Researcher: The starting design is a 122-residue nanobody against human Toll-like receptor 5 (TLR5).

The target sequence is: YKYDAYLCFSSKDFTWVQNALLKHLDTQYSDQNRFNLCFEERDFVPGENRIANIQDAIWNSRKIVCLVSRHFLRDGWCLEAFSYAQGRCLSDLNSALIMVVVGSLSQYQLMKHQSIRGFVQKQQYLRWPEDLQDVGWFLHKLSQQI

The nanobody sequence is: EVQLVESGGGLVQPGGSLRLSCAASGFTFSQYYMGWFRQAPGQEREFVALISKSGHGTLYSDSAKGRFTISRDNAKNTVYLQMNSLKPEDTGVYFCAAVEYMYSAEQEYDYWGQGTQVTVSS

This is the structural model for those sequences.
Amino acid sequence: YKYDAYLCFSSKDFTWVQNALLKHLDTQYSDQNRFNLCFEERDFVPGENRIANIQDAIWNSRKIVCLVSRHFLRDGWCLEAFSYAQGRCLSDLNSALIMVVVGSLSQYQLMKHQSIRGFVQKQQYLRWPEDLQDVGWFLHKLSQQI
Amino acid sequence: EVQLVESGGGLVQPGGSLRLSCAASGFTFSQYYMGWFRQAPGQEREFVALISKSGHGTLYSDSAKGRFTISRDNAKNTVYLQMNSLKPEDTGVYFCAAVEYMYSAEQEYDYWGQGTQVTVSS
């Protein structure tokens, strides 16, 4: 695989993703970090069809990490990416799709979205911690799943 | 229109107490972290206290720990800062701030109030 993981998130979340995840996980942010990550703002080919870029990122990455916020759920491209990644996971005995819930999204609110409903019903997701004191432990746990 | 309106500031003697309030409107209050910051004349704005969306998680600066208490009432869309054992070094403008997605207490917040003056002197 070209990448350890493709990070799928809404462009409205980019600043949060950069400071919360990329600075701690991505090797291009620090040589002490563990993973060669892919994300749209850096790695997508300008001028190519967006869905084609998303499909290429999914197939060229060992893992797909979807950062499900309210912005993610309002973005049709993010939901399409989630659905496409699920299709890849159905052909693979090991789940490549890691769902991370960010923000105040209840299970009831998440269940309203058909694309993610299967993961939500099985409680197959991580939740970004409400307490800042738990962030370090969460990053360690996420790193183990990648 | 998002608004954060601080109140409760004033002049107080060393050792005294004040209770600051920040009334919020224009957003879903219960989905935001709320914080208090302060700025003394000639100084950079500094973190004072943070409260989680549910109200159960709190974080304080070293200077506030043990003297200040942050709380919130999601039914009234209001966050509070109870300040006890006030010292002259607590003097400054106190700002209320709100952010939906938290990674650090001292990050950029989405919304800020205008501030309320707190002066601690004899």

How does it sit on the target?

Modeller: Every structure and binding outcome here is computed rather than measured. Numbering runs sequentially along each chain, not by an antibody scheme.

The nanobody's Tyr33 in CDR1 and Ser52 and Ser54 in CDR2 hydrogen-bond to target Glu130, which lies in a loop. Binder Gln31 and Lys53 reach target Ser104. In CDR3, Glu100 forms a salt bridge with target Arg70, and Tyr101, Met102 and Tyr103 spread over a surface that includes target Trp16, Ala20, Val102 and Leu132.

Researcher: Does the p.Ser54Tyr variant retain less affinity than the starting design?

Modeller: Yes, it is predicted to retain less. Ser54 in CDR2 hydrogen-bonds to target Glu130 through both its backbone and its hydroxyl. With tyrosine there is no reliable pose, perhaps because the ring carries the hydroxyl too far out to keep that arrangement. The starting design remains the parent sequence, meaning the best so far and the one that receives each new mutation.

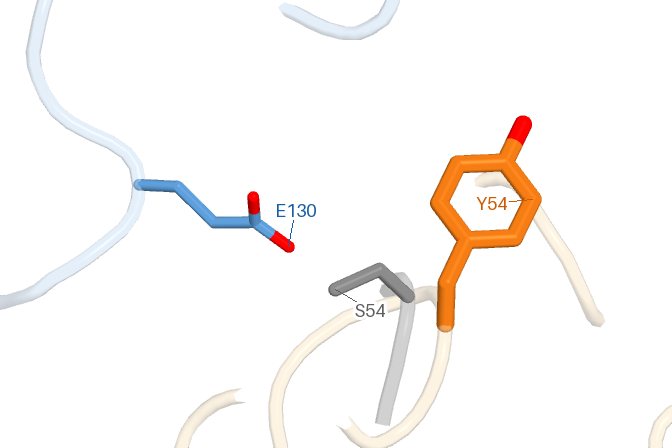
The p.Ser54Tyr mutation beside target Glu130, with the old side chain in gray, the new one in orange and the target in blue. The close-ups each come from a single predicted structure, whose polar contacts are dashed; some don't hold up in repeat predictions, and the text doesn't count them.

Researcher: Does p.Gly57Lys disrupt association with the target?

Modeller: Yes, predicted association is disrupted. Gly57 in CDR2 only grazes target Asp131. Lysine might seem a natural partner for that acid, but the variant has no dependable placement, so a nearby opposite charge appears not to be enough. The parent sequence keeps glycine.

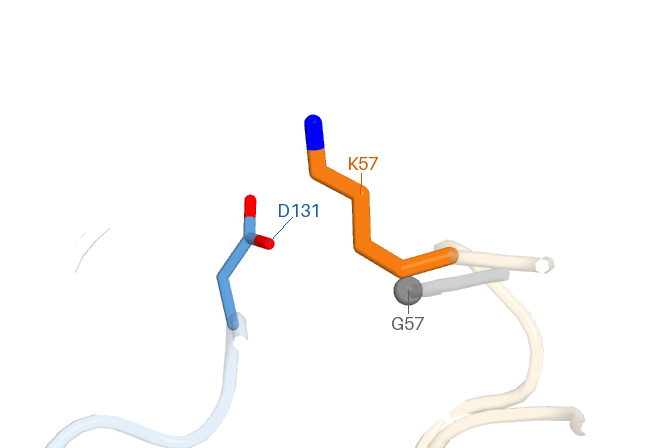
The p.Gly57Lys mutation, shown with target Asp131.

Researcher: How does the p.Gly57Tyr variant bind compared with the parent sequence?

Modeller: It is predicted to bind more tightly. Where glycine hardly reached target Asp131, tyrosine lies against both Glu130 and Asp131. Its broad, rigid ring probably supplies a packing surface that glycine lacks and flexible lysine offers less readily. Tyr57 joins the parent sequence.

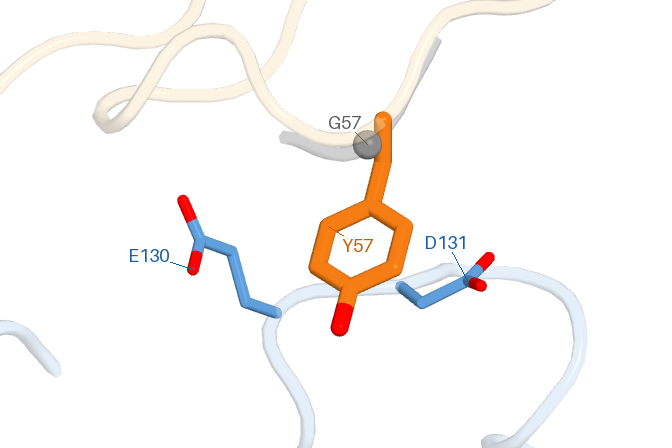
The p.Gly57Tyr mutation, shown with target Glu130 and Asp131.

Researcher: Would p.Ser104Glu, in the nanobody's CDR3, count as affinity-maturing?

Modeller: No, it sharply erodes predicted affinity and is set aside. Binder Ser104 makes only glancing contact with target Leu132, yet with glutamate the complex cannot be placed with confidence. A long, charged side chain may be hard to accommodate there, though so slight a contact does not explain so large a loss.

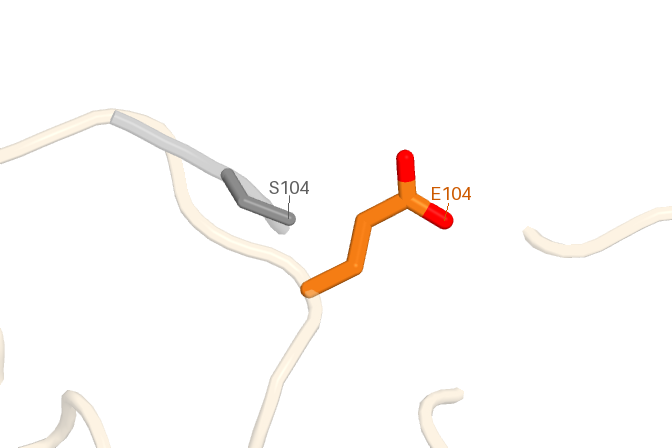
The p.Ser104Glu mutation, with the old binder laid onto the new pose and no target residue close enough to draw.

Researcher: Does the p.Tyr101His variant hold less affinity than the parent sequence?

Modeller: Yes, far less in the prediction. Tyr101 in CDR3 nestles among target Trp16, Ser69, His71, Val102 and Gly103. Histidine is smaller and more polar, so it probably fills that site poorly, and no trustworthy pose emerges. Tyrosine stays.

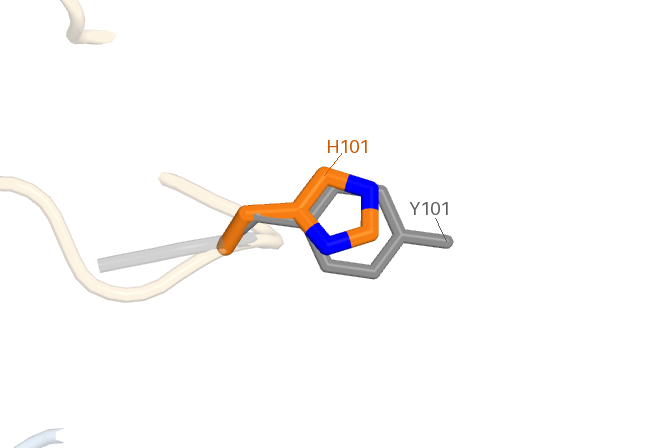
The p.Tyr101His mutation, with the old binder overlaid on the new pose and no target residue near enough to show.

Researcher: At the same position, does p.Tyr101Lys disrupt association?

Modeller: Yes, modelled association is severely disrupted. The ring that lay against target Trp16 and Val102 gives way to a narrow, charged chain, and the binding geometry becomes uncertain. Together with histidine, this suggests that the site needs a large, fairly nonpolar face. The parent sequence is unchanged.

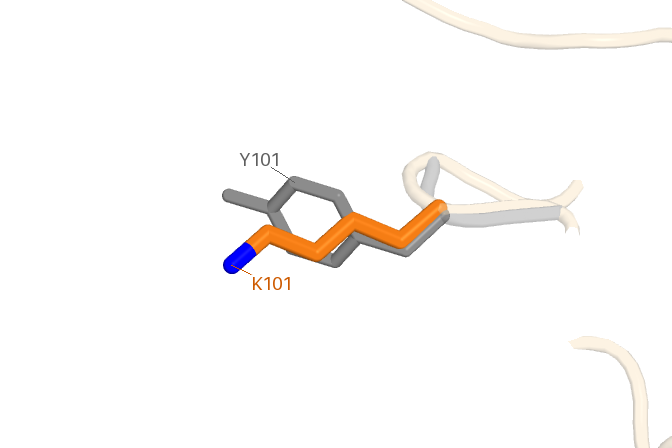
The p.Tyr101Lys mutation, with the old binder superimposed on the new pose and no target residue within drawing range.

Researcher: Describe how the p.Tyr103His variant binds relative to the parent sequence.

Modeller: It is expected to bind much more weakly. In the parent sequence, this CDR3 tyrosine hydrogen-bonds to target Asn19 and rests on Asn19 and Ala20 in a helix. Histidine can also form hydrogen bonds, but may lack the reach and surface needed here. The variant gives no credible pose to check that against, and Tyr103 is kept.

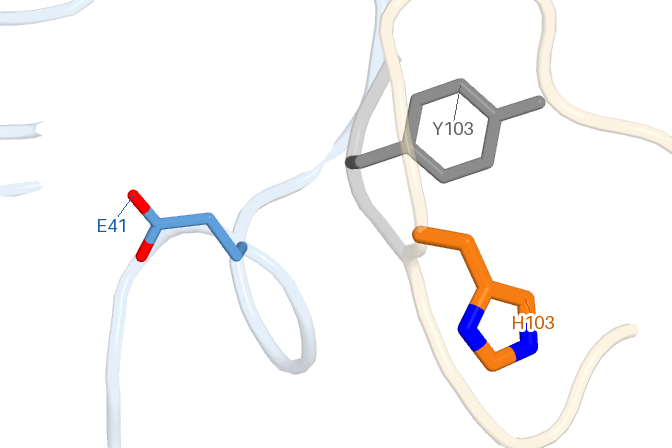
The p.Tyr103His mutation, with the old binder laid onto the new pose and target Glu41 drawn.

Researcher: Would p.Met102Phe be an affinity-maturing change?

Modeller: No, computed affinity falls steeply. Met102 in CDR3 hydrogen-bonds through its backbone to target Trp128 and leans on target Leu132. Phenylalanine is also hydrophobic, but leaves the docking unresolved. Its rigid ring may not fit where methionine can bend, so methionine remains.

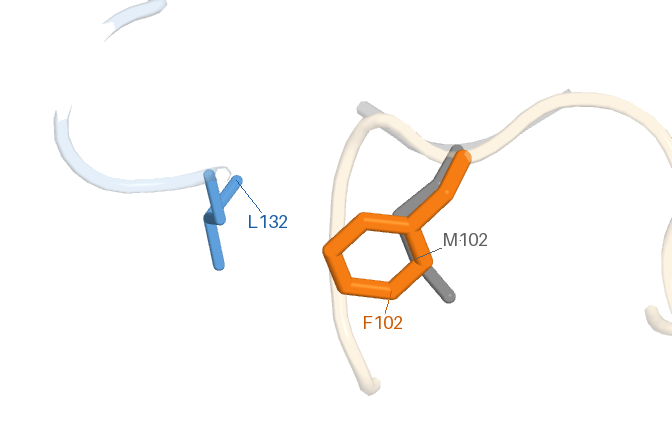
The p.Met102Phe mutation, shown with target Leu132.

Researcher: Does the nanobody's p.Ser104Asp variant retain less affinity than the parent sequence?

Modeller: No, it is predicted to hold much more. Aspartate only brushes target Leu132, as serine did, but its neighbours gain contacts: binder Met102 adds a backbone hydrogen bond to target Trp16, and binder Tyr103 settles against that same tryptophan. Both were present in the starting design but absent once Tyr57 came in.

Aspartate may therefore help by shaping CDR3. Glutamate has the same charge and fares far worse, which suggests that side-chain length matters. Asp104 is carried forward with Tyr57.

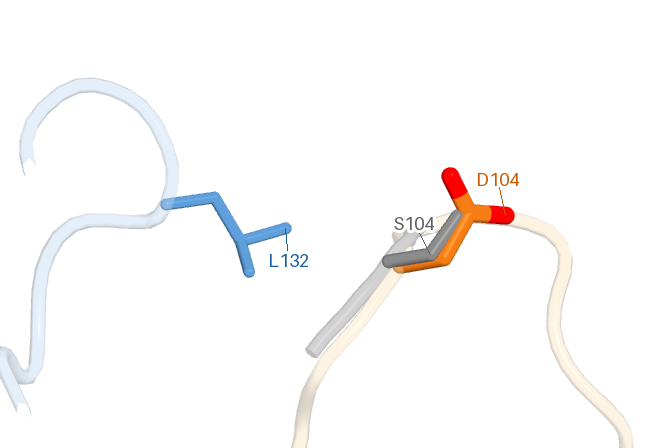
The p.Ser104Asp mutation, shown with target Leu132.

Researcher: Does p.Asp104Trp disrupt the nanobody's association with the target?

Modeller: Yes, predicted association is badly disrupted. A short residue skimming target Leu132 becomes a very bulky one, and the nanobody has no convincing placement. As with glutamate, the likely reading is that this part of CDR3 suits a compact side chain. Asp104 stays.

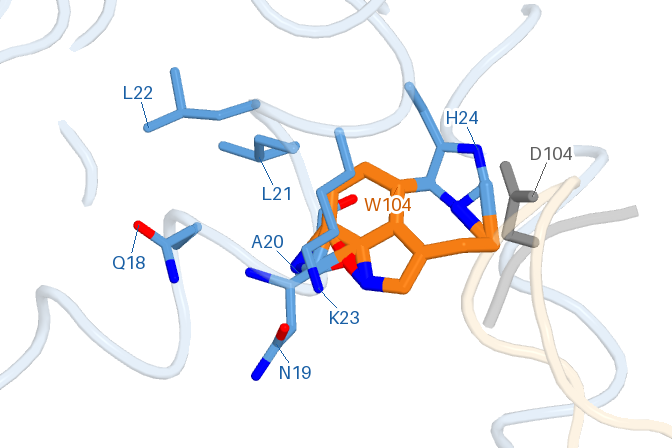
The p.Asp104Trp mutation, with the old binder overlaid on the new pose and target residues Gln18 through His24 drawn.

Researcher: How does binding of the p.Lys53Phe variant compare with the parent sequence?

Modeller: It is modelled as much tighter. In the parent sequence, Lys53 in CDR2 hydrogen-bonds to target Glu130 through its backbone, with no salt bridge from its charged tip. Phenylalanine instead presses against target Gly103, Ser104 and Glu130, and the ring plausibly helps by bridging those target loops.

Elsewhere, binder Gln31 now meets target Arg70, and binder Tyr101 hydrogen-bonds to that arginine's backbone, so a better overall fit may contribute. Phe53 enters the parent sequence.

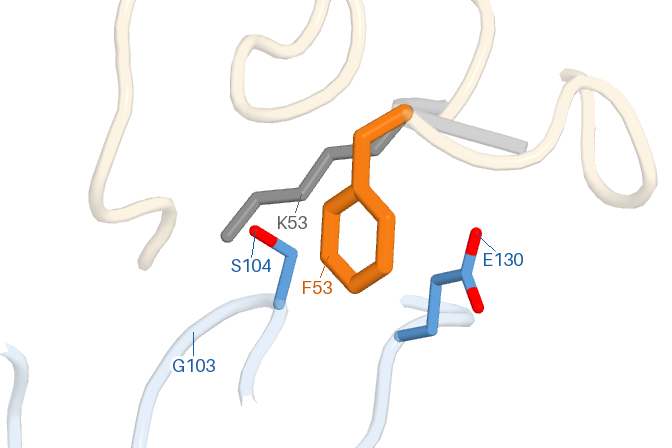
The p.Lys53Phe mutation, shown with target Gly103, Ser104 and Glu130.

Researcher: Would you consider p.Met102Val affinity-maturing?

Modeller: No, it erodes predicted affinity. Valine keeps the backbone hydrogen bond to target Trp128 and the contact with Leu132, but loses the bond to Trp16. Along CDR3, Glu100 loses its salt bridge to target Arg70, Tyr101 its bond to that residue's backbone, and Tyr103 its contact with target Trp16.

Binder Leu50 now touches target Leu132 and binder Glu100 hydrogen-bonds to target His71, apparently without making up the difference. Since both valine and phenylalanine fall short, methionine's flexible, unbranched chain may be what seats the loop. It is retained.

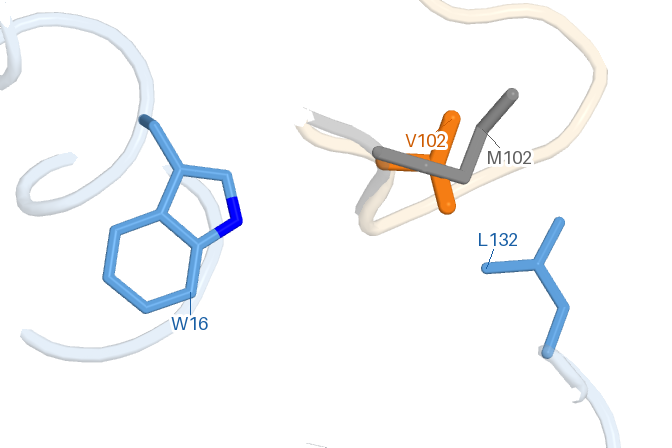
The p.Met102Val mutation, shown with target Trp16 and Leu132.

Researcher: Does the p.Gln31Lys variant retain less affinity than the parent sequence?

Modeller: No, its predicted affinity is about the same. Gln31 in CDR1 rests against target Arg70, and so does lysine, although it brings like charges close together. Perhaps solvent softens the repulsion. With no clear gain, the parent sequence keeps glutamine.

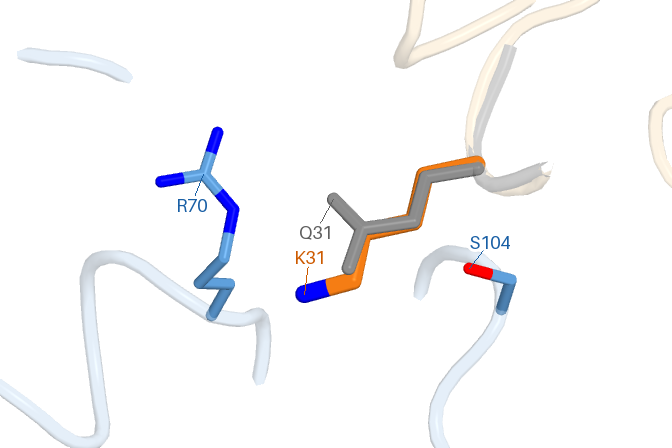
The p.Gln31Lys mutation, shown with target Arg70 and Ser104.

Researcher: Does p.Ser52Lys disrupt association?

Modeller: Yes, computed association is strongly disrupted. Ser52 in CDR2 touches and hydrogen-bonds to target Glu130. Lysine keeps touching it and trades the hydrogen bond for a salt bridge, while binder Tyr57 gains a hydrogen bond to the backbone of target Leu132.

However, binder Ser54 loses its backbone bond to target Glu130, binder Phe53 leaves target Gly103, and binder Gln31 leaves target Arg70. The longer side chain probably makes its salt bridge at the expense of the surrounding fit. Ser52 stays.

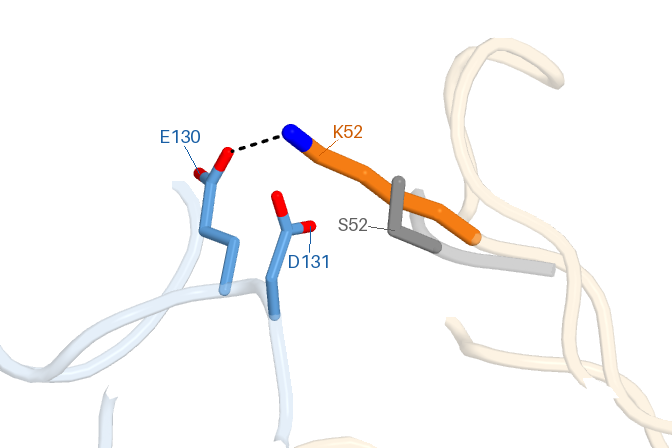
The p.Ser52Lys mutation, shown with target Glu130 and Asp131.

Researcher: Which design is best overall?

Modeller: It is p.Lys53Phe/p.Gly57Tyr/p.Ser104Asp, which has a confidently modelled interface and is predicted to bind far better than the starting design.

Its sequence is: EVQLVESGGGLVQPGGSLRLSCAASGFTFSQYYMGWFRQAPGQEREFVALISFSGHYTLYSDSAKGRFTISRDNAKNTVYLQMNSLKPEDTGVYFCAAVEYMYDAEQEYDYWGQGTQVTVSS

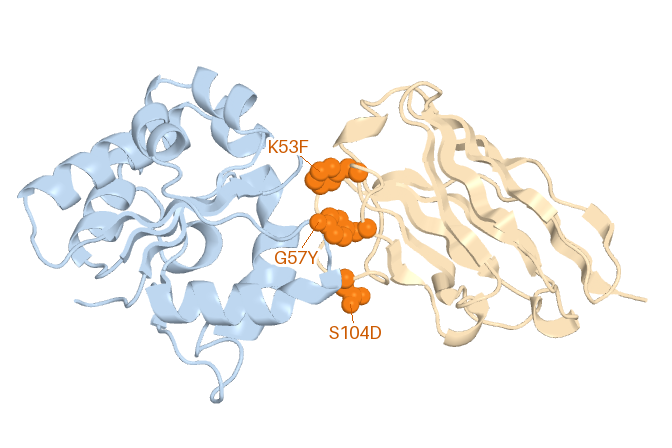
The whole final complex, with the target in pale blue, the nanobody in pale orange and the p.Lys53Phe/p.Gly57Tyr/p.Ser104Asp side chains as orange spheres.

Researcher: What does this target want from a binder?

Modeller: Around target Glu130, the predictions favor small hydrogen-bonding serines at binder positions 52 and 54, with aromatic rings at 53 and 57 to cover the nearby loops. In CDR3, they favor tyrosines at 101 and 103 and a flexible methionine at 102, all engaging target Trp16, plus a short aspartate at 104 that seems to support them indirectly. Binder Tyr33 and Glu100 supply polar contacts, though no variant tests them, and position 31 accepts glutamine or lysine.

On the binder, the predictions argue against long or bulky side chains at 52, 54 and 104, against trading the CDR3 tyrosines for smaller or charged residues, and against a ring or branch at 102. They also discourage adding lysine merely because the target loop is acidic: at 52, 53 and 57, an uncharged residue of suitable shape is predicted to do better.